Target, an HNH endonuclease from Bacillota (possibly one domain of it): MENPLHGETTEYNDNRVSLYVGQNGKCSITGEQLQISNMETHHKVSRKDGGKDEYKNLTLIILDIHKLIHAVTEEVVQKYMNKVRKFIDAKNLIKLNKLRNLVGNCELYID

Starting antibody Fv, with heavy (HC) and light (LC) chains each numbered sequentially: VH: EVQLVESGGGLVRPGRSLRLSCTVSGFTFSKYGMSWVRQAPGKGLEWISFIANKANNYTKEYAASVKGRFTISRDDSKNIAYLQMNSLKTEDTAVYYCTRAQYYEDDGRIHITFFVWGQGTTVTVSS VL: DIQMTQSPSSLSASVGDRVTITCRTSQDIRIYLAWYQQKPGKAPKLLIFDTDLPNTGVPSRFSGSGSGTVFTLTISSLQPEDFAAYYCQQAYDVPATFGQGTRLEIK

Predicted structure:
């Protein structure tokens, strides 16, 4: 009786391993090394919006980027952008903003 | 300049109903989730309800202590959040705060932090 | 539900002292811990979110640390305005839950 929901879990875990290898163990936005303590598996389209666990809908990122994808308040954005600022050039900002748009958040800008 | 102002508190008898309002200003209300947190006299803080914004389908959450008796709602056109409190009990006596929440769902979990608080409105449920 | 236990429940301290308040959680909440200050008759005020990030306008003497199940709030040099109640809150999942509070009083 658990299978349909649990099959989702199996696909999720298999795709996490594949993403780690495909990303060379690095955050897809900043290029920083992923560690057990800071790694997040992010759904590009959220599960509540119909997103699934397929490879193309998942990406591996560091926690700080995960927080920036979801941040709405200026206070949270400022704190987390300051933490990753040196890794966010124009190209990486575009990538970050694409992920933000998919979760319904406004784009961020760098001064 | 961000303001949350609660109203509608008062003295009511057990079993009765009361509706609290939270009027907001100084920010784009429709972009934020809202929550209610209460504090019984001399006691600590208890989260009781949350409502997401429209982009998150106005998803609602309740603490077990109030589920089925309280209903959270919002009117984005009026910049007001509401808490309808039915079947009030003496243990519902508290100061009720509305809060603006930073909210998101991740990996089946809902993360909530309370960044802005109103001044509170007092509800006393007594026979 | 995730239970939160603060220690101590109260303490007395003098202006200029360094104090530490501890929050323990019944399960791993990673970094999702917030600290609030509440003065008598006032609403709570967010001090620290995500374990160690100060909210805007919070003095630098307030700092947070920890991870997993044990977290601390440190006030490095108490000021007269810091005598208040302090609450931790886990922001990991609903129902959001608070510690029972710590009352910091003037000695």
């Amino acid at each position: 009786m658990e299978n349909p929901l649990h099959g989702e879990t199996t696909e999720y875990n298999d795709n996490r391993v594949s993403l780690y290898v495909g990303q060379n163990g690095k955050c897809s936005i900043t290029g920083e090394q992923l560690q057990i303590s800071n790694m997040e598996t992010h759904h590009k389209v959220s599960r509540k919006d119909g997103g699934k666990d397929e490879y193309k809908n998942l990406t591996l990122i560091i926690l700080d980027i995960h927080k920036l994808i979801h941040a709405v308040t200026e206070e949270v954005v400022q704190k987390y952008m300051n933490k990753v600022r040196k890794f966010i050039d124009a190209k990486n900002l575009i990538k970050l903003n694409k992920l933000r748009n998919l979760v319904g958040n406004c784009e961020l800008y760098i001064d | 300049e961000v303001q949350l102002v609660e109203s509608g508190g008062g003295l009511v008898r057990p079993g009765r109903s009361l509706r609290l309002s939270c009027t907001v200003s100084g920010f784009t209300f429709s972009k934020y989730g809202m929550s209610w947190v209460r504090q019984a006299p001399g006691k600590g803080l208890e989260w009781i309800s949350f409502i997401a914004n429209k982009a998150n389908n106005y998803t609602k959450e309740y603490a077990a202590s109030v589920k089925g008796r309280f209903t959270i709602s919002r009117d984005d056109s009026k910049n007001i959040a509401y808490l309808q409190m039915n079947s009030l009990k003496t243990e519902d006596t508290a100061v009720y705060y509305c809060t603006r929440a930073q909210y998101y769902e991740d990996d089946g979990r809902i993360h909530i932090t309370f960044f802005v608080w109103g001044q509170g409105t007092t509800v006393t449920v007594s026979s | 539900d995730i239970q939160m236990t603060q220690s101590p429940s109260s303490l007395s301290a003098s202006v200029g002292d360094r104090v530490t308040i501890t929050c323990r959680t019944s399960q791993d909440i990673r970094i999702y811990l917030a600290w609030y200050q509440q003065k008598p008759g006032k609403a709570p005020k967010l001090l620290i979110f995500d374990t160690d990030l100060p909210n805007t306008g919070v003095p630098s003497r307030f700092s947070g640390s920890g991870s997993g199940t044990v977290f601390t709030l440190t006030i490095s040099s108490l000021q007269p305005e810091d005598f208040a109640a302090y609450y931790c809150q886990q922001a990991y999942d609903v129902p959001a839950t608070f510690g029972q509070g710590t009352r910091l009083e003037i000695k």

All structures and binding effects described here were model predictions, and experiments might show something different.

## HC Gln102Arg

The calculation strongly disfavored HC Gln102Arg. In the parent, this CDR-H3 glutamine hydrogen-bonded to the target backbone at His70, Val72 and Thr73 and rested against Ala71 and Val72. The mutant could not be placed reliably, suggesting that a long, positive side chain did not suit this closely held site.

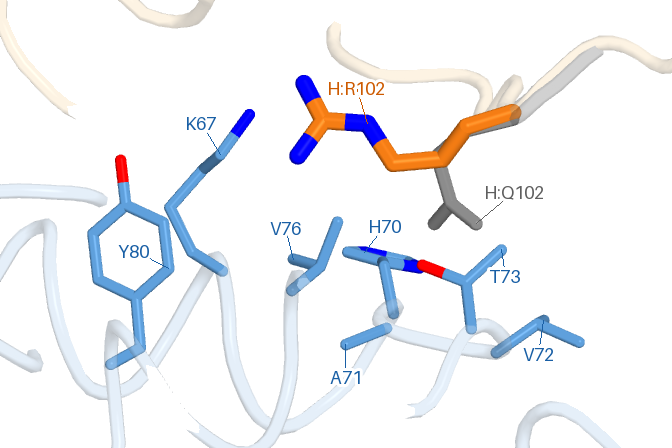
HC Gln102Arg overlaid on the parent's pose near target His70 to Thr73, with the old side chain gray, the new one orange and target residues blue. The close-ups each come from a single predicted structure, whose polar contacts are dashed; the text counts only contacts that most of the models share.

## HC Glu105Leu

HC Glu105Leu was disfavored. Both side chains lay against target Lys48, but leucine offered no charge to complement it. Elsewhere, HC Asp107 exchanged its salt bridge with target Arg47 for a hydrogen bond to Tyr12, and HC Gln102 lost its bond to the Thr73 backbone. Added packing by HC Tyr104 and LC Leu53 apparently did not compensate.

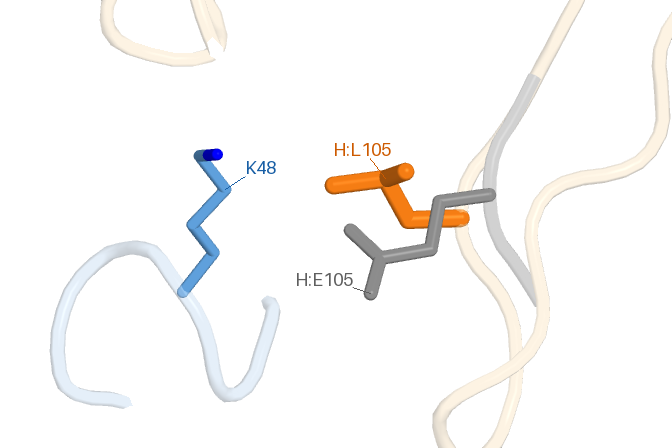
HC Glu105Leu beside target Lys48.

## LC Phe49Tyr

LC Phe49Tyr was heavily disfavored by the calculation. The framework phenylalanine had packed against Val76 and Lys79 on a target helix, and adding one hydroxyl left the binding mode uncertain. The site may have lacked either room or a partner for that polar group.

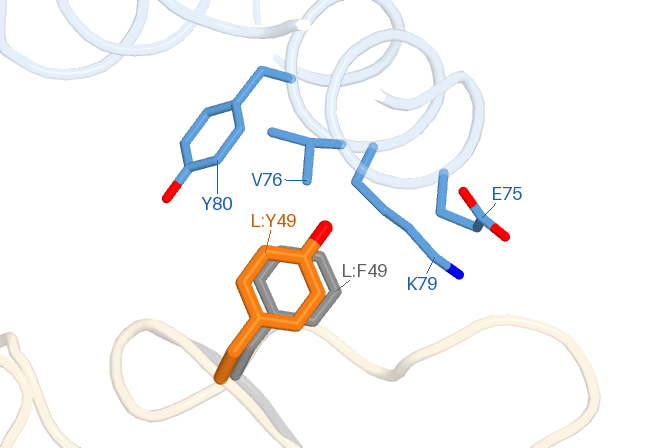
LC Phe49Tyr superposed on the parent's pose, with target Glu75, Val76, Lys79 and Tyr80.

## HC Asp106Ser

The calculation disfavored HC Asp106Ser. The CDR-H3 aspartate had touched target His66 while lying close to the like charge of Glu40. Serine hydrogen-bonded to Glu40 and contacted His42, but the antibody adopted a different pose. Relieving an apparent repulsion therefore brought no net benefit.

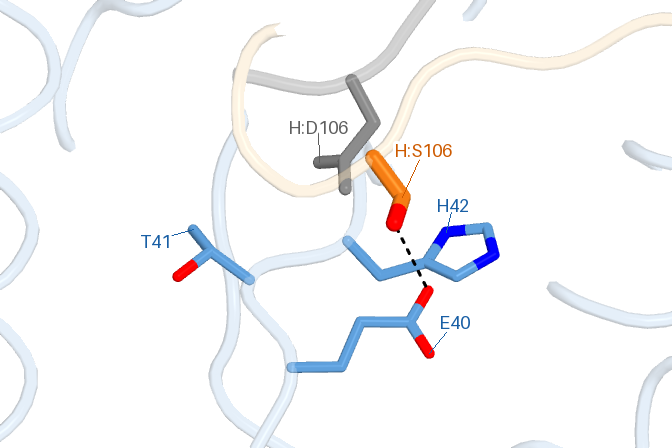
HC Asp106Ser near target Glu40, Thr41 and His42, with the parent laid onto the mutant's pose.

## HC Tyr104Arg, LC Ile31Leu and LC Asn55Arg

Together, HC Tyr104Arg, LC Ile31Leu and LC Asn55Arg were strongly disfavored. In the parent, HC Tyr104 hydrogen-bonded to target Lys67 and packed against His70, LC Ile31 met Leu63, and LC Asn55 only grazed Glu75. No dependable complex emerged for the mutant. An arginine beside target Lys67 could have been repelled, but this mutant alone could not apportion the loss.

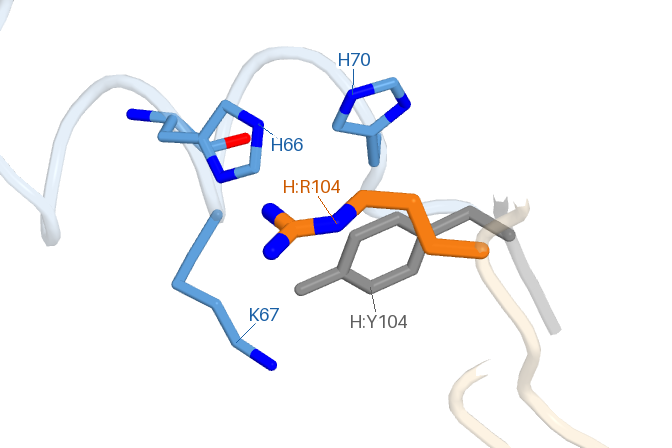
HC Tyr104Arg overlaid on the parent's pose, with target His66, Lys67 and His70.

## HC Asp106Ala

HC Asp106Ala was disfavored. Alanine removed the negative charge near target Glu40 along with most of the side chain that had met His66, and the mutant's placement was uncertain. Taken with the serine result, this suggested that aspartate helped position the loop despite its acidic neighbor.

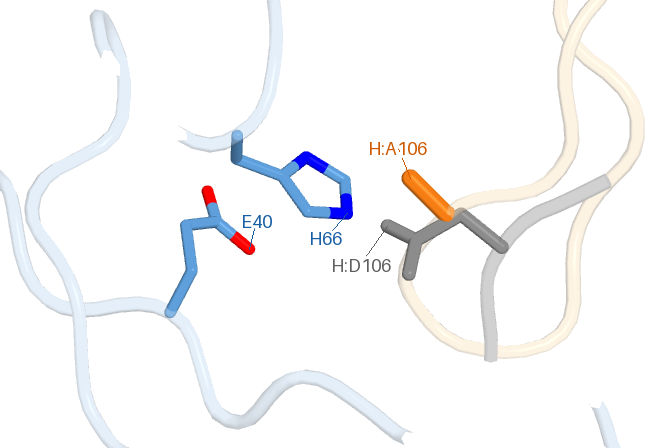
HC Asp106Ala superposed on the parent's pose beside target Glu40 and His66.

## LC Ile31Leu

On its own, LC Ile31Leu was disfavored by the calculation. Both isomers packed against target Leu63 from CDR-L1, so the local contact did not explain the result. The salt bridge between HC Asp107 and target Arg47 disappeared, possibly through a small shift across the interface.

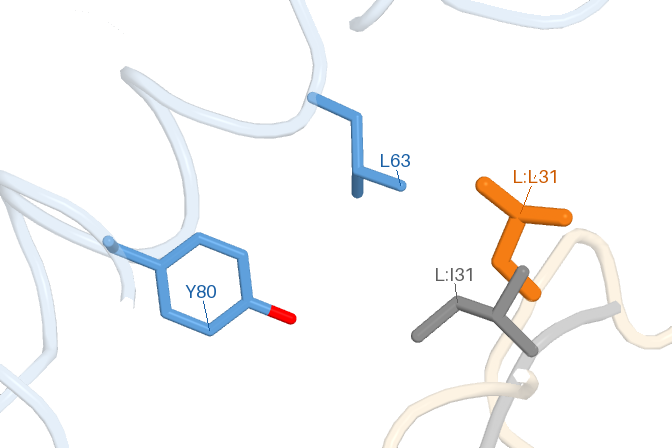
LC Ile31Leu with target Leu63 and Tyr80.

## LC Asp50Thr

The calculation disfavored LC Asp50Thr by a wide margin. This CDR-L2 aspartate had formed a salt bridge with target Lys67 and both hydrogen-bonded to and packed against Tyr80. Neutral threonine could not supply the charge pair, and no convincing pose was found, implying that the carboxylate served as an anchor.

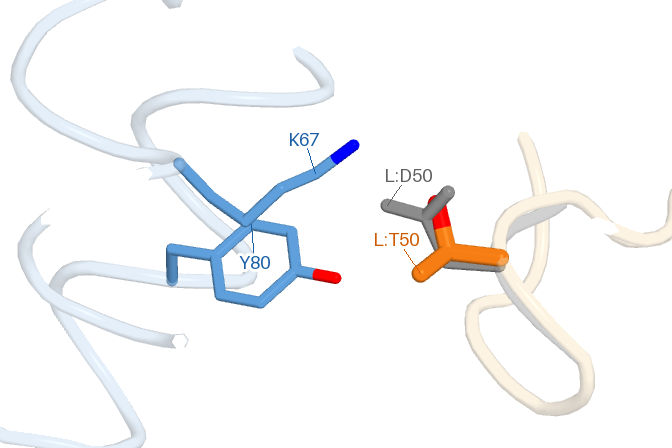
LC Asp50Thr overlaid on the parent's pose, with target Lys67 and Tyr80.

## HC Phe115Met

HC Phe115Met was disfavored. The CDR-H3 phenylalanine had rested on target Val76, whereas methionine only brushed Thr73, Glu75 and Val76. A flexible chain, although hydrophobic, seemed to cover the valine less well than a broad, rigid ring.

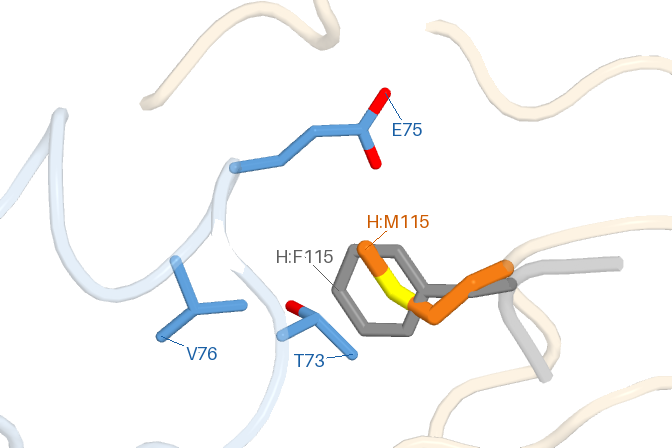
HC Phe115Met near target Thr73, Glu75 and Val76.

## LC Asn55Arg

Made alone, LC Asn55Arg was favored by the calculation. Asparagine had scarcely reached target Glu75 from CDR-L2, but the longer, positive arginine formed a salt bridge with it. Neighboring LC Thr56 also gained hydrogen bonds to Glu75, including one through backbone. These gains apparently outweighed the loss of HC Gln102's bonds to the target backbone at His70, Val72 and Thr73. The change had evidently been masked in the earlier triple mutant, and this mutant became the parent.

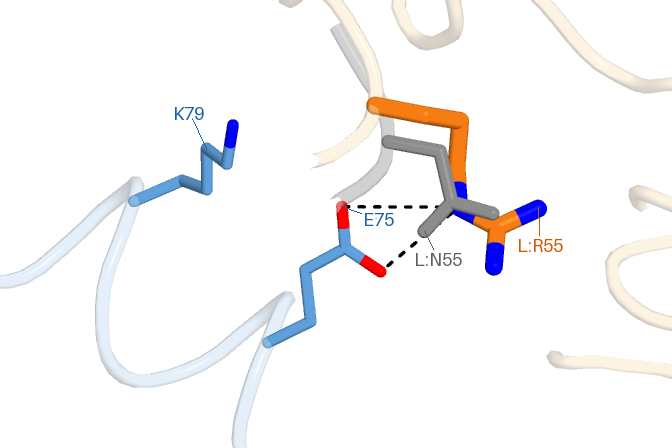
LC Asn55Arg with target Glu75 and Lys79.

## HC Gln102Asp

The calculation favored HC Gln102Asp. In the new parent, the glutamine merely lay against target Val76. The shorter aspartate hydrogen-bonded to and packed against Thr73, which HC Phe115 now also contacted, while LC Tyr32 eased away from target Lys67. Set against the arginine result, this suggested a preference for a compact hydrogen-bond acceptor. The change was carried forward.

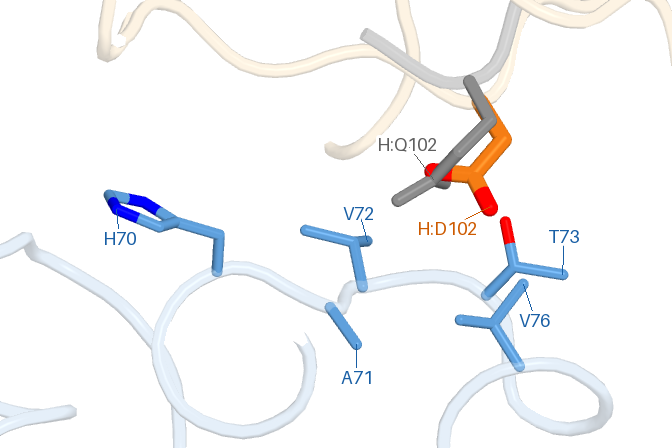
HC Gln102Asp beside target His70 to Thr73 and Val76.

## LC Arg55Gln

LC Arg55Gln was disfavored. Glutamine still touched target Glu75 but could not form the salt bridge, and HC Phe115 lost its packing against target Thr73. Arginine's advantage thus appeared to depend on charge as well as reach.

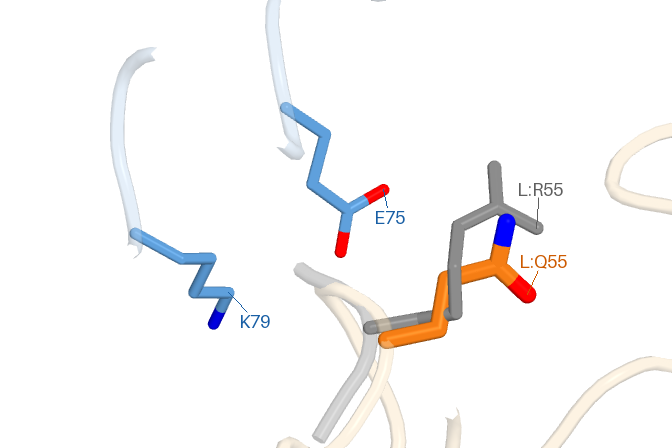
LC Arg55Gln with target Glu75 and Lys79.

## HC Asp106Tyr, LC Pro54Phe and LC Arg55Asn

The combination of HC Asp106Tyr, LC Pro54Phe and LC Arg55Asn was strongly disfavored. HC Asp106 had by now been hydrogen-bonding to target His66. Tyrosine instead bonded to the backbone of Thr41 and His43 and packed against His42 and His66. LC Phe54 kept the backbone hydrogen bond to target Lys79, while LC Asn55 gave up the Glu75 salt bridge. Earlier mutants made that reversion a likely contributor, but the effects of the aromatic residues could not be separated.

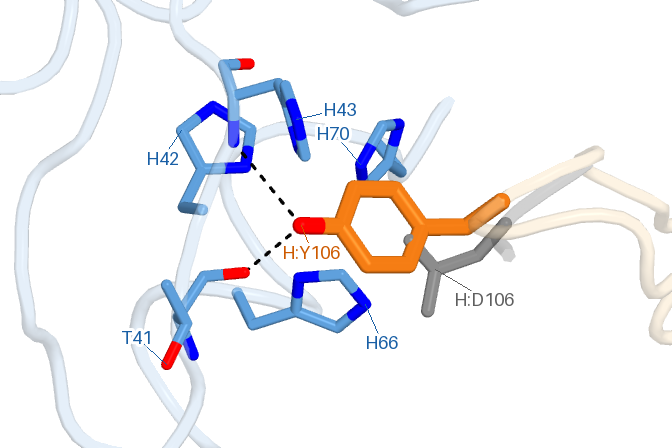
HC Asp106Tyr among target Thr41, His42, His43, His66 and His70.

## LC Ile31Tyr, LC Leu53Tyr and LC Pro54Thr

The calculation was essentially indifferent to LC Ile31Tyr, LC Leu53Tyr and LC Pro54Thr together. LC Tyr31 still met target Leu63, and LC Thr54 preserved the backbone bond to Lys79. Where LC Leu53 had packed against target Tyr80, tyrosine also reached Lys79 and Lys83, hydrogen-bonding to the latter. The broader contact brought no net gain, perhaps because the changes offset one another, and the parent was retained.

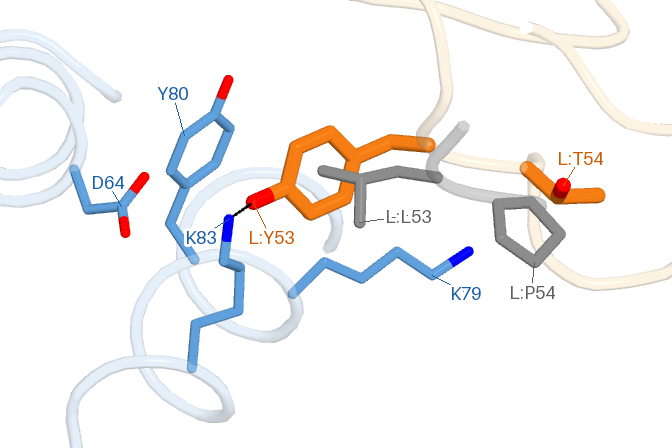
LC Leu53Tyr and LC Pro54Thr near target Asp64, Lys79, Tyr80 and Lys83.

## LC Tyr32Phe

LC Tyr32Phe was neither favored nor disfavored. The CDR-L1 tyrosine had only skimmed target Leu63 and Lys67, and phenylalanine remained marginally in touch with Lys67. HC Asp102 lost its packing against target Thr73 without evident cost. The hydroxyl seemed to contribute little, and the parent was kept.

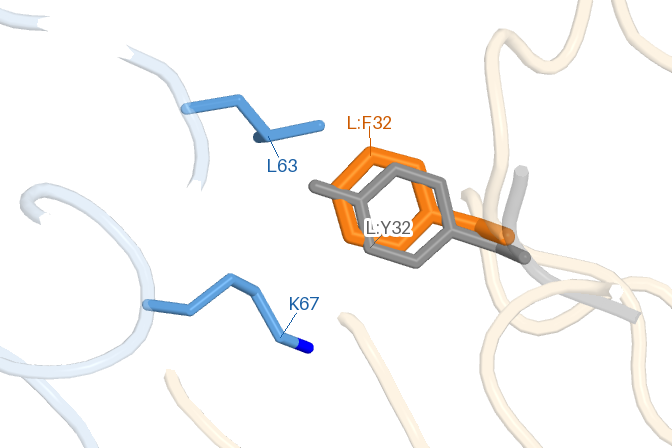
LC Tyr32Phe beside target Leu63 and Lys67.

## HC Asp107Glu, LC Tyr32Glu and LC Pro54Leu

HC Asp107Glu, LC Tyr32Glu and LC Pro54Leu were jointly favored by the calculation. The longer HC Glu107 kept the salt bridge with target Arg47 and added a hydrogen bond to His43, although it remained near the like-charged Glu8. LC Glu32 turned a glancing contact with target Lys67 into packing and a salt bridge, and LC Leu54 retained the backbone bond to Lys79.

Elsewhere, HC Asp106 gained contact with target His70 and LC Arg30 bonded to the Ser37 backbone, while HC Phe115 stopped packing against Thr73, as did HC Asp102. The new polar interactions plausibly explained the gain, but no single change could be credited. All three were kept.

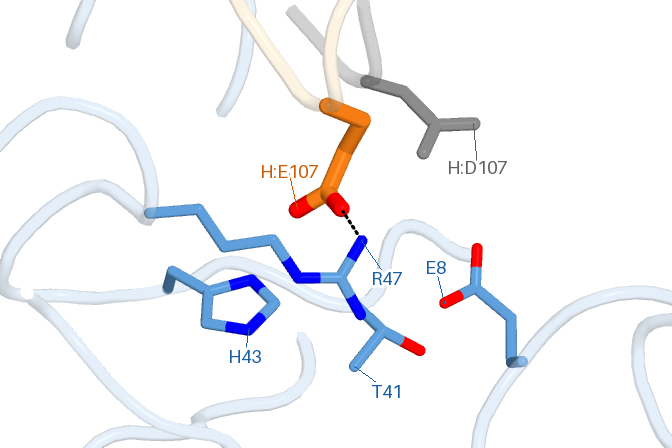
HC Asp107Glu with target Glu8, Thr41, His43 and Arg47.

## The resulting design and the target's preferences

The best design carried HC Gln102Asp, HC Asp107Glu, LC Tyr32Glu, LC Pro54Leu and LC Asn55Arg. It was strongly favored over the starting antibody, and its interface was predicted with confidence.

Its sequence was: VH: EVQLVESGGGLVRPGRSLRLSCTVSGFTFSKYGMSWVRQAPGKGLEWISFIANKANNYTKEYAASVKGRFTISRDDSKNIAYLQMNSLKTEDTAVYYCTRADYYEDEGRIHITFFVWGQGTTVTVSS VL: DIQMTQSPSSLSASVGDRVTITCRTSQDIRIELAWYQQKPGKAPKLLIFDTDLLRTGVPSRFSGSGSGTVFTLTISSLQPEDFAAYYCQQAYDVPATFGQGTRLEIK

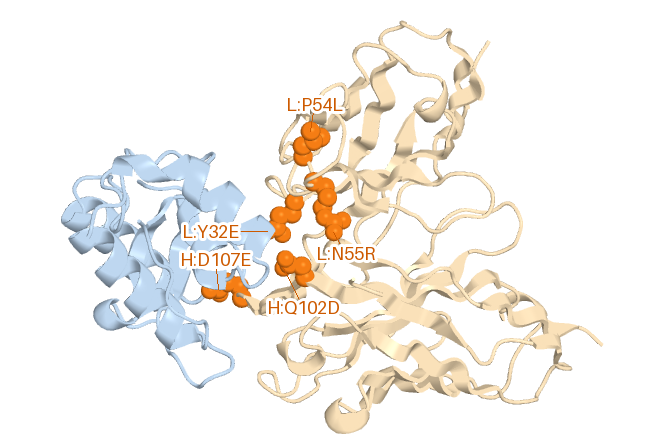
The final complex, with the target pale blue, the antibody pale orange and the side chains that differ from the start as orange spheres.

Above all, the predictions favored matching the target's charges. Target Lys67 was met by acids at LC 50 and LC 32 and by a hydrogen bond from HC Tyr104. The target's loop residues Arg47 and Lys48 paired with glutamates at HC 107 and HC 105, while its Glu75 and Glu40 paired with arginines at LC 55 and LC 30. Aspartate suited HC 102, beside target Thr73, and HC 106, beside His66.

The calculation also favored keeping phenylalanines at HC 115 and LC 49 against target Val76, and isoleucine rather than leucine at LC 31 against Leu63. LC 54 bonded to target Lys79 through its backbone and kept that bond with every side chain tried.

The changes to avoid, on these predictions, were arginine at HC 102, a hydroxyl on LC Phe49, methionine at HC 115, and neutral replacements for LC Asp50, LC Arg55, HC Glu105 or HC Asp106. Neither extra contacts nor the removal of an apparent charge clash was enough by itself to improve predicted binding.